# Reading mutations in a minibinder against an acetyltransferase

The target is an acetyltransferase from Amycolatopsis.

Target sequence: MRTKSWGRALISLTSLVTAAGPYRADWNETHVKNPAWPPHAKFHNGQTMSLGLALGVTSLWQLWRAPSSREGLDAGAALASLYWLTQISALAYPGSKAVDPPGTAKFPQAAIAFPALAVTALGYVLERRRLTRG

Starting binder sequence: GLSIYQRTAIAAILIANGINDDLDEEEEAVAAAGGDDAEEKMEDIEAIKRFVTAIAALVVRGAAYLEEYDDNMPPSKEQLEAYNRHYGQPPP

Modelled complex:
Amino acid sequence: MRTKSWGRALISLTSLVTAAGPYRADWNETHVKNPAWPPHAKFHNGQTMSLGLALGVTSLWQLWRAPSSREGLDAGAALASLYWLTQISALAYPGSKAVDPPGTAKFPQAAIAFPALAVTALGYVLERRRLTRG
Amino acid sequence: GLSIYQRTAIAAILIANGINDDLDEEEEAVAAAGGDDAEEKMEDIEAIKRFVTAIAALVVRGAAYLEEYDDNMPPSKEQLEAYNRHYGQPPP
């Protein structure tokens, strides 16, 4: 019987997006390099990018450490999810807007955050099935 | 060449097809082995295949949204800065 690790591959993909994606999105002239942003907001943007990197790397470590285990899977999936869950929660903070003026989109990051969470959920289901079957 | 969004959409479809092919093989094996729970196991596999397809569609739609969003983005930072230098205030 084939025992491909699609589940781990899917969560690994999310973890790589979590690690590299924030830098791709924010290391530019409209985010951390934006002269109109207050310096302390840039400090927190740097913290957010570094946190994404730490979450993604730690997720990969937990997911791929030997031997494969439910505990490693649970931790890996949770760590791959946290960046996206906390991004959604950012909408609830006072004065927070998902885009700077003059943009009016309410949450364009949803086009990444929701697929990332869904892919991680699928990866978890598939890997749990693999671990319990073998 | 293809945009990052187009490449993402193609990858999502290819990965979904690979997963569903493996699930089809698993379903054939369940049917061949039989047993008291074969029908339930096959129903579970079919539900997972629908989930796979739905997630691929979600990824494709997200990529399409971002491609269109980037085409209609507000003025660049350079444009806003040039506006501020010229008029002494940000655009309304």
């Amino acid at each position: 019987m084939r025992t491909k690790s699609w589940g781990r591959a899917l969560i690994s993909l999310t973890s790589l997006v979590t690690a590299a994606g924030p830098y791709r999105a924010d290391w530019n002239e409209t985010h951390v390099k934006n002269p109109a942003w207050p310096p302390h907001a840039k400090f927190h943007n740097g913290q957010t990018m570094s946190l994404g990197l730490a979450l993604g790397v730690t997720s990969l470590w937990q997911l791929w450490r030997a031997p494969s285990s439910r505990e490693g899977l649970d931790a890996g999936a949770a760590l791959a999810s946290l960046y996206w869950l906390t991004q959604i929660s950012a909408l609830a903070y006072p004065g927070s807007k998902a885009v700077d003026p003059p943009g009016t989109a309410k949450f364009p990051q949803a086009a990444i955050a929701f697929p990332a969470l869904a892919v991680t959920a699928l990866g978890y289901v598939l890997e749990r099935r693999r671990l319990t079957r073998g | 060449g293809l945009s990052i969004y187009q490449r993402t959409a193609i990858a999502a479809i290819l990965i979904a097809n690979g997963i569903n092919d493996d699930l089809d093989e698993e379903e054939e094996a369940v049917a061949a082995a039989g047993g008291d729970d074969a029908e339930e196991k096959m129903e579970d596999i079919e539900a997972i295949k629908r989930f796979v397809t739905a997630i691929a569609a979600l990824v494709v739609r997200g990529a399409a949204y971002l491609e269109e969003y980037d085409d209609n983005m507000p003025p660049s930072k350079e444009q806003l800065e040039a506006y501020n230098r010229h008029y002494g205030q940000p655009p309304p």

Nothing here is measured in a lab: structures and effects alike are computed predictions.

## Around target Arg129, Trp6 and Leu122

Problem: Ile48, in binder helix 2, rests against target Arg129. Is the predicted effect of Ile48→Thr on affinity enhancing, neutral or detrimental?

Solution: Enhancing. Thr48 only grazes target Leu126 and Arg129, but the binder shifts. Its Asp44 forms a salt bridge with target Arg129, while its Phe51 and Pro75 reach target Val125 and Glu29, respectively. A smaller, more polar side chain may let its neighbors settle closer. This candidate becomes the best design so far.

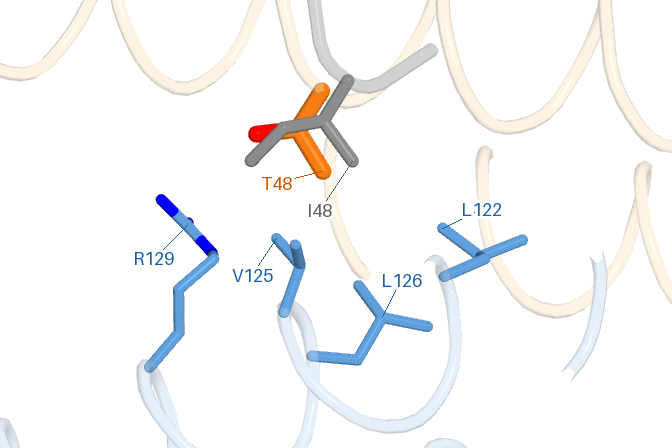
Ile48→Thr beside target Leu126 and Arg129, with the old side chain gray, the new one orange and target residues blue. Each close-up shows one of several predicted models, with close polar atoms joined by dashes; only those that persist from model to model count as bonds in the text.

Problem: Asp22, in binder helix 1, forms a salt bridge with target Lys4 and a hydrogen bond to target Trp6. How does Asp22→Glu alter the modelled interaction?

Solution: The predicted interaction is diminished. Glu22 keeps the hydrogen bond and leans on target Trp6, but the salt bridge is gone. The charge is unchanged, so the extra methylene probably puts the carboxylate out of position for the lysine. Asp22 stays.

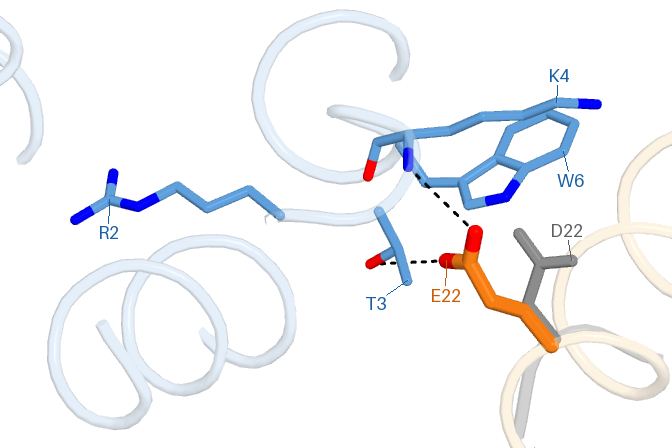
Asp22→Glu near target Arg2, Lys4 and Trp6.

Problem: Val52, in binder helix 2, sits against target Leu122. Would Val52→Trp be expected to hurt how the binder sticks?

Solution: Yes, it is predicted to hurt badly. The candidate has no reliable placement on the target, so its contacts cannot be read. A bulky indole probably does not fit where valine meets the target helix. Val52 is retained.

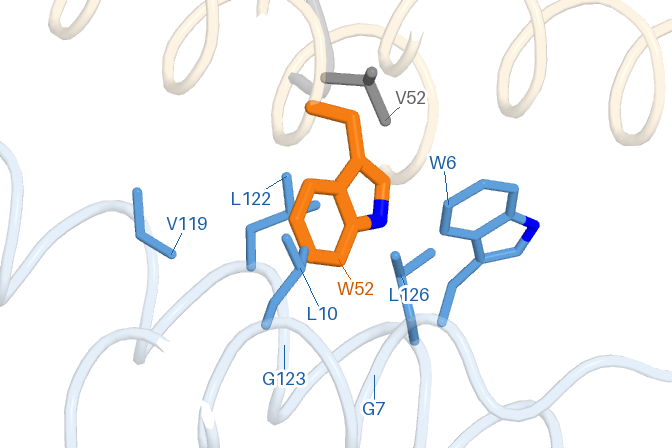
Val52→Trp, laid onto the earlier design's pose, among target Leu10, Val119, Leu122 and Leu126.

Problem: Binder Thr48 lightly brushes target Leu126 and Arg129. How would you classify the computed effect of Thr48→Trp on affinity: enhancing, neutral or detrimental?

Solution: Strongly detrimental. Trp48 lies against target Val125 and Arg129, and binder Tyr83 and His86 gain contacts with target loops. However, binder Asp44 loses its salt bridge, and binder Phe51 leaves target Ala121 and Val125. The large ring seems to crowd out its neighbors, consistent with threonine outranking isoleucine here. Thr48 stays.

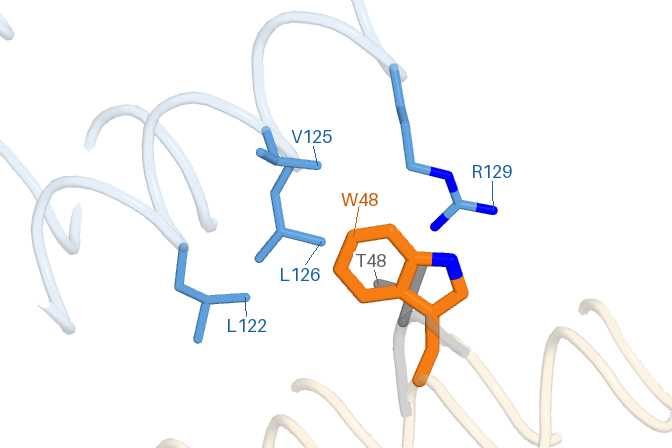
Thr48→Trp beside target Val125, Leu126 and Arg129.

Problem: Leu23, in binder helix 1, only just reaches target Arg129. What does Leu23→Trp do to the modelled interaction?

Solution: The predicted interaction is greatly diminished, and no trustworthy bound arrangement emerges. Leucine's faint contact does not explain so large an effect, though tryptophan might disturb the binder's own packing. Leu23 remains.

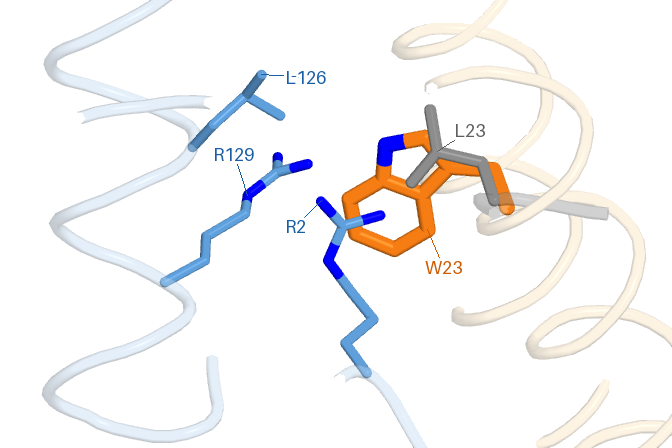
Leu23→Trp near target Arg2, Leu126 and Arg129.

## The nonpolar faces of the target helices

Problem: Leu66, in binder helix 2, covers target Ala111 and Ile112. Would Leu66→Arg harm predicted binding?

Solution: Yes, it is expected to. Arg66 still touches target Ala111 but gives up Ile112. Its aliphatic stem can replace some of leucine's packing, but the charged tip probably suits this nonpolar patch poorly. Leu66 is kept.

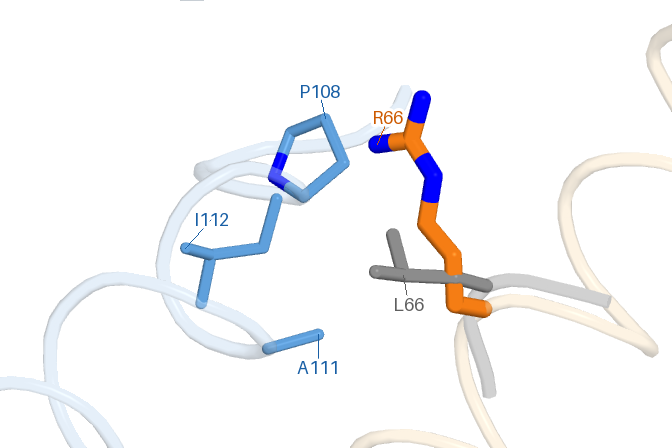
Leu66→Arg beside target Pro108, Ala111 and Ile112.

Problem: Ile19, in binder helix 1, contacts target Trp6 and Leu126. Is Ile19→Met enhancing, neutral or detrimental for predicted affinity?

Solution: Detrimental, by a wide margin. Met19 touches target Trp6 and Leu10 but no longer Leu126. Binder Ile4 gains target Arg24, and binder Thr48 hydrogen-bonds to target Arg129. Meanwhile binder Glu26 loses its salt bridge to that arginine, and binder Phe51 loses target Ala121 and Val125. Isoleucine's branched shape may brace two target helices better than flexible methionine does. Ile19 stays.

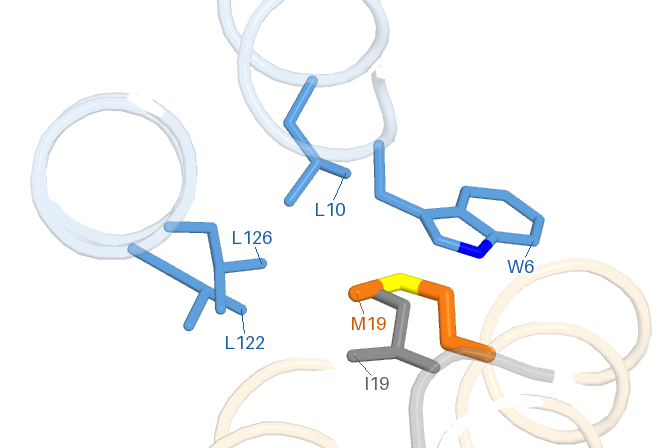
Ile19→Met among target Trp6, Leu10, Leu122 and Leu126.

Problem: Gly18, in binder helix 1, makes glancing contact with target Trp6. How does Gly18→Trp change the computed interaction?

Solution: The interaction is predicted to weaken. Trp18 does pack against target Trp6, but the binder moves: its Ile15 leaves that ring, and its Pro75 leaves target Glu29 and Thr30. New contacts from binder Gln79 and Tyr87 to target Pro102 and Ala36 apparently do not repay the displacement. Gly18 is retained.

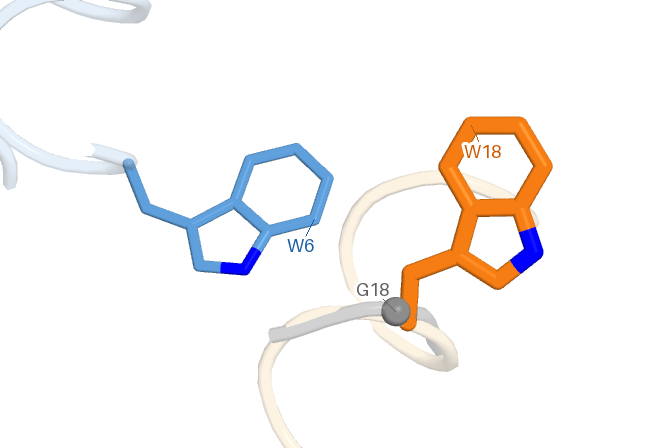
Gly18→Trp next to target Trp6.

Problem: Val59, in binder helix 2, skims target Pro115 and Val119. Would Val59→Phe loosen the binder's modelled hold?

Solution: Yes, the predicted loss is large. Phe59 presses on both residues, but the pose changes. Binder Ile55 loses target Val119, and binder Tyr65 loses target Pro108 and Ala111. The ring likely acts as a wedge between the helices. Val59 remains.

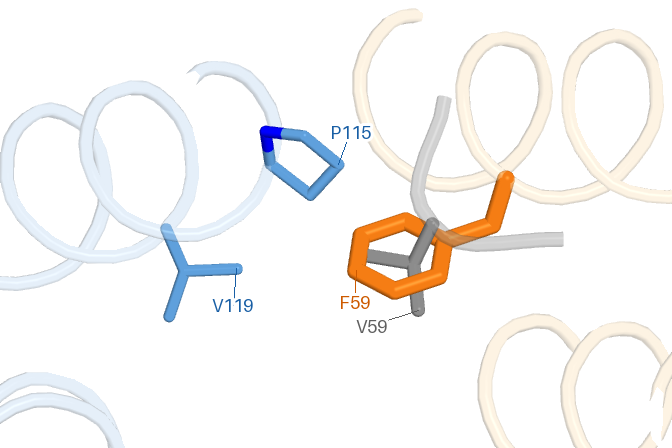
Val59→Phe facing target Pro115 and Val119.

Problem: Ile55, midway along binder helix 2, nestles among target Ala118, Val119 and Leu122. Does Ile55→Lys count as enhancing, neutral or detrimental for computed affinity?

Solution: Severely detrimental. The candidate cannot be placed on the target with confidence. Lysine would probably bury a charge among nonpolar side chains, with no partner to make up for the lost water. The mutation is dropped.

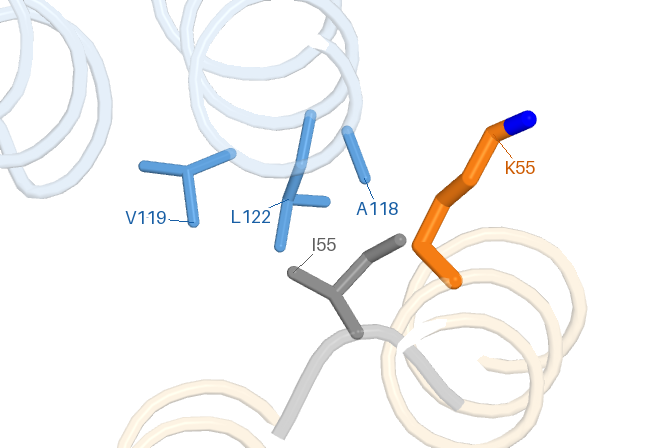
Ile55→Lys facing target Ala118, Val119 and Leu122.

Problem: Binder Ile55 again starts against target Ala118, Val119 and Leu122. How does Ile55→Phe affect the modelled interaction?

Solution: The predicted interaction is sharply diminished, again without a dependable pose. Being hydrophobic is evidently not enough, and the rigid ring is probably too large for the space. This mutation is also dropped.

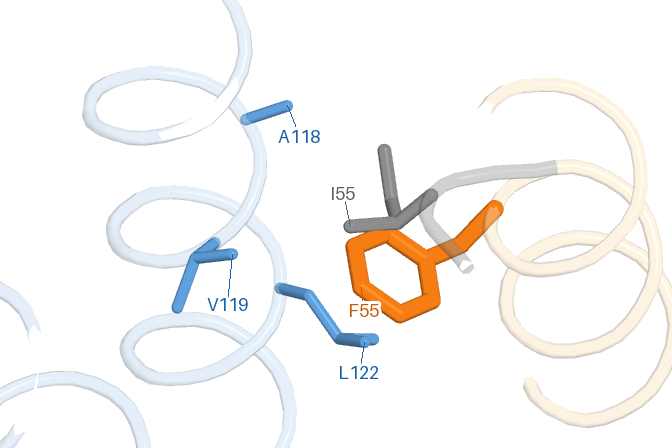
Ile55→Phe beside target Ala118, Val119 and Leu122.

## The target loops and the ends of the helical face

Problem: Ser76, in binder helix 3, has only a faint contact with target Pro102. Would Ser76→Val be expected to hurt binding?

Solution: No, it is predicted to help a great deal. Val76 settles on target Thr30, as does binder Leu80, and binder Pro74 and Gln79 meet target Pro102. Binder Pro75 lets go of target Glu29 and Thr30, and binder Tyr83 also leaves that glutamate. A small nonpolar side chain may seat helix 3 better against the loops. This candidate, carrying Thr48 and Val76, becomes the best design so far.

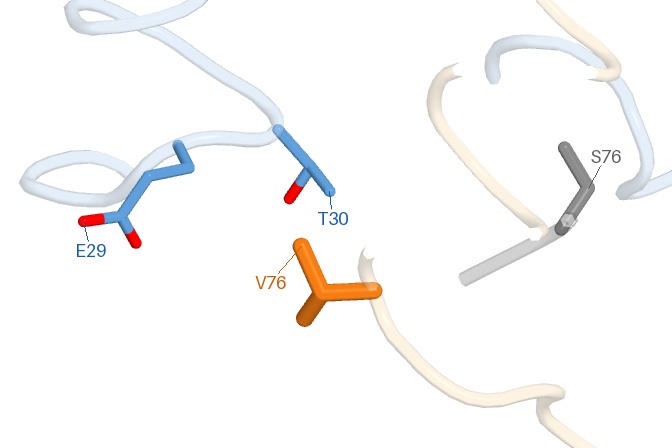
Ser76→Val near target Glu29 and Thr30, with the old binder laid onto the new pose.

Problem: Tyr65, in binder helix 2, lies on target Pro108 and Ala111. Is the expected effect of Tyr65→Phe on affinity enhancing, neutral or detrimental?

Solution: Neutral. Phe65 keeps both contacts, suggesting that the ring does the work and the hydroxyl adds little. With no clear gain, Tyr65 stays.

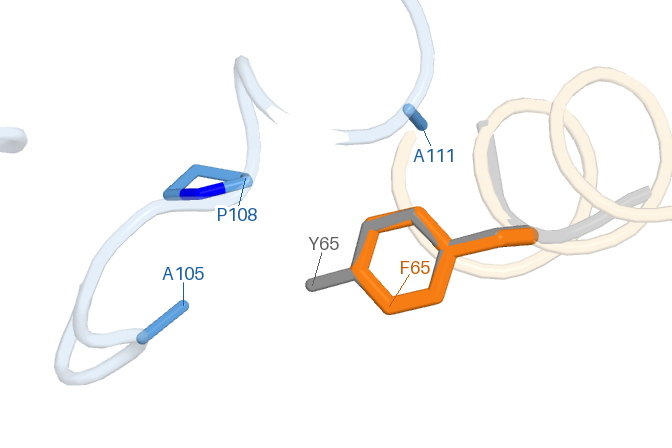
Tyr65→Phe beside target Ala105, Pro108 and Ala111.

Problem: Asp44, in binder helix 2, makes a salt bridge with target Arg129. How does Asp44→Trp alter the computed interaction?

Solution: It leaves the predicted interaction about the same. Trp44 rests on target Val125 and Arg129, while binder Phe51 loses target Ala121. The new packing may offset the missing salt bridge, which appears replaceable. Asp44 is kept.

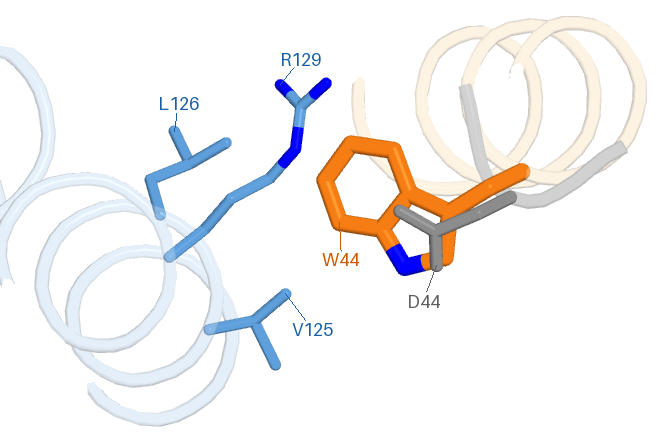
Asp44→Trp near target Val125, Leu126 and Arg129.

## Around target Ala111 and Pro115

Problem: Gly62, in binder helix 2, scarcely reaches target Ala111. Would Gly62→Phe hurt how the binder is predicted to stick?

Solution: No, likely no real effect. Phe62 spreads over target Ala111, Phe114 and Pro115, but binder Leu58, Leu66 and Pro74 lose target Pro115, Ile112 and Pro102, respectively. Gains and losses seem to cancel, and Gly62 remains.

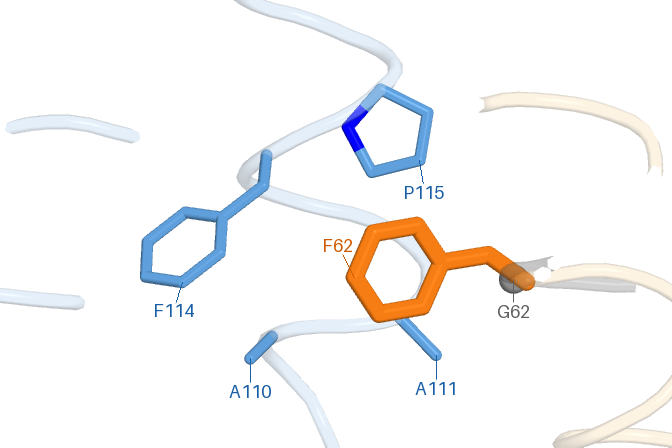
Gly62→Phe facing target Ala111, Phe114 and Pro115.

Problem: Binder Gly62 still just brushes target Ala111. How would you classify Gly62→Val for modelled affinity: enhancing, neutral or detrimental?

Solution: Detrimental. Val62 touches target Ala111 and Pro115, while binder Tyr65, Leu66 and Pro74 lose target Pro108, Ile112 and Pro102, respectively. Valine may disturb its neighbors much as phenylalanine does, without reaching target Phe114 in return. Gly62 stays.

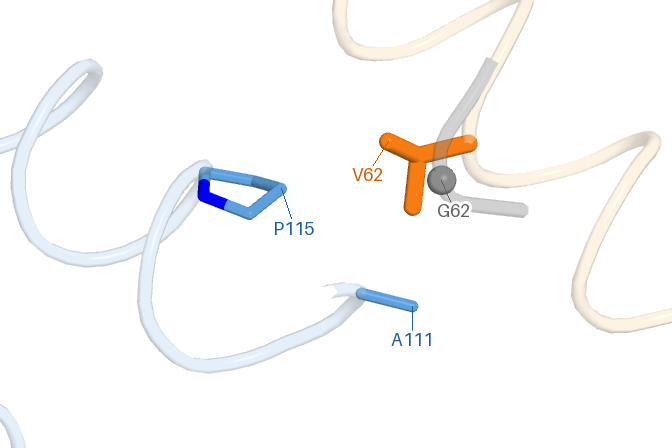
Gly62→Val facing target Ala111 and Pro115.

## From target Pro101 to Arg133

Problem: Tyr87, in binder helix 3, leans on target Pro101. What does Tyr87→Leu do to the modelled interaction?

Solution: The predicted interaction is essentially unaltered. Leu87 merely grazes target Ala36, and binder Pro74 and Gln79 leave target Pro102. Binder Tyr83 picks up target Asn34 and Pro101, so this nearby ring may compensate. Tyr87 is retained.

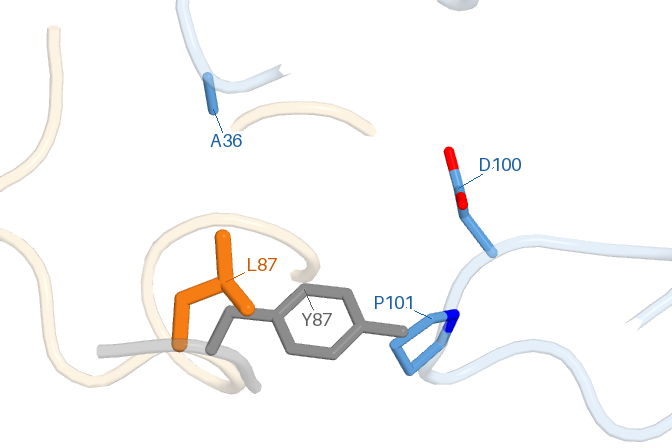
Tyr87→Leu near target Ala36, Asp100 and Pro101.

Problem: Binder Ile55 sits against target Ala118, Val119 and Leu122. Would Ile55→Thr harm predicted binding?

Solution: No, it is expected to help. Thr55 keeps the same partners, and binder Leu58 gains target Phe114. Threonine branches like isoleucine but is smaller, which may let the helices fit more closely despite its hydroxyl. A tight space would also account for the lysine and phenylalanine results. Thr55 joins Thr48 and Val76 in the best design so far.

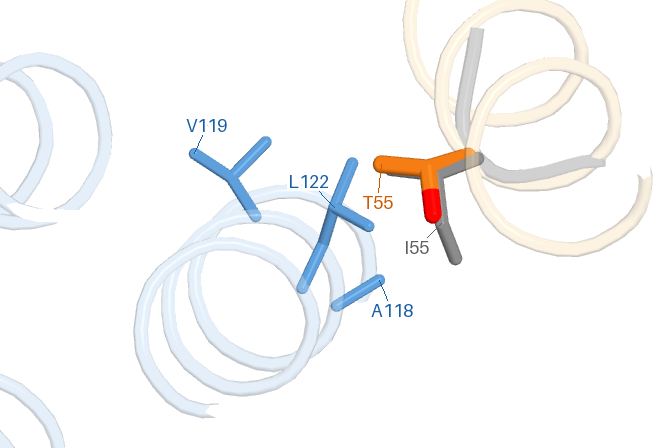
Ile55→Thr among target Ala118, Val119 and Leu122.

Problem: Glu26, in binder helix 1, forms salt bridges with target Arg129 and Arg133 and also lies against the latter. Is Glu26→Asp enhancing, neutral or detrimental for predicted affinity?

Solution: Neutral. The shorter Asp26 keeps the bridge to target Arg129 and loses Arg133, suggesting that the second arginine contributes little. Glu26 stays.

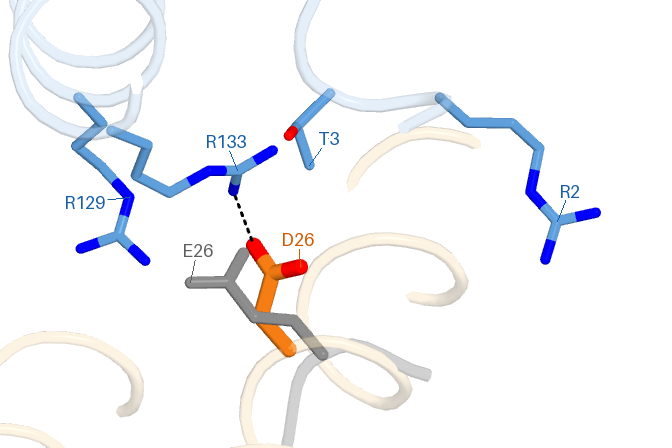
Glu26→Asp near target Arg2, Arg129 and Arg133.

## The whole interface

The best design overall carries Ile48→Thr + Ile55→Thr + Ser76→Val. It ranks far above the start in predicted binding, and its interface is modelled with confidence.

Final binder sequence: GLSIYQRTAIAAILIANGINDDLDEEEEAVAAAGGDDAEEKMEDIEATKRFVTATAALVVRGAAYLEEYDDNMPPVKEQLEAYNRHYGQPPP

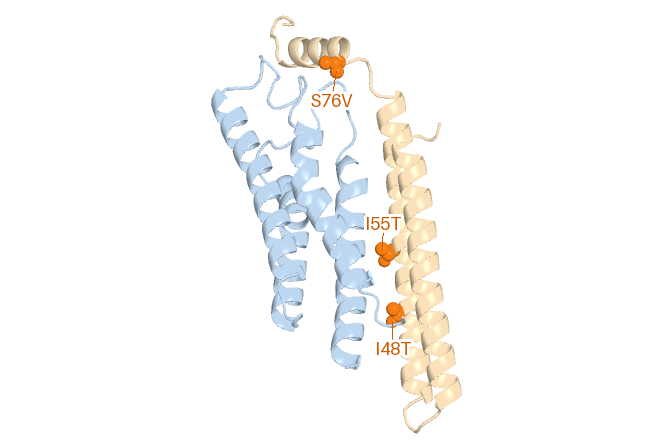
The final complex, with the target pale blue, the binder pale orange and the side chains from Ile48→Thr + Ile55→Thr + Ser76→Val as orange spheres.

The predictions favor a binder whose helix 2 lies close along the target's nonpolar helical face, from Pro108 to Leu126. That calls for compact binder residues: threonine at 48 and 55, and valine at 52 and 59. Larger binder side chains pack around them, namely Phe51, Leu58, Leu66, Tyr69 and either tyrosine or phenylalanine at 65. Binder position 62 accepts glycine or phenylalanine better than valine.

On binder helix 1, the favored arrangement puts Ile15 and Ile19 against target Trp6 and leaves position 18 as glycine. Binder Asp22 pairs with target Lys4, and either acid at binder position 26 pairs with target Arg129. On binder helix 3, valine is strongly preferred to serine at 76, while Gln79, Leu80, Tyr83 and His86 help cover the target's loops. Binder positions 44 and 87 each tolerate the substitution tried.

The predictions argue against bulky rings at binder positions 18, 23, 48, 52, 55 and 59, and against long, positively charged side chains at 55 and 66. They also disfavor methionine at 19 and glutamate at 22, conservative as those mutations look. Added bulk often makes a local contact at the cost of others, so the predictions favor side chains that let all three binder helices sit against the target together.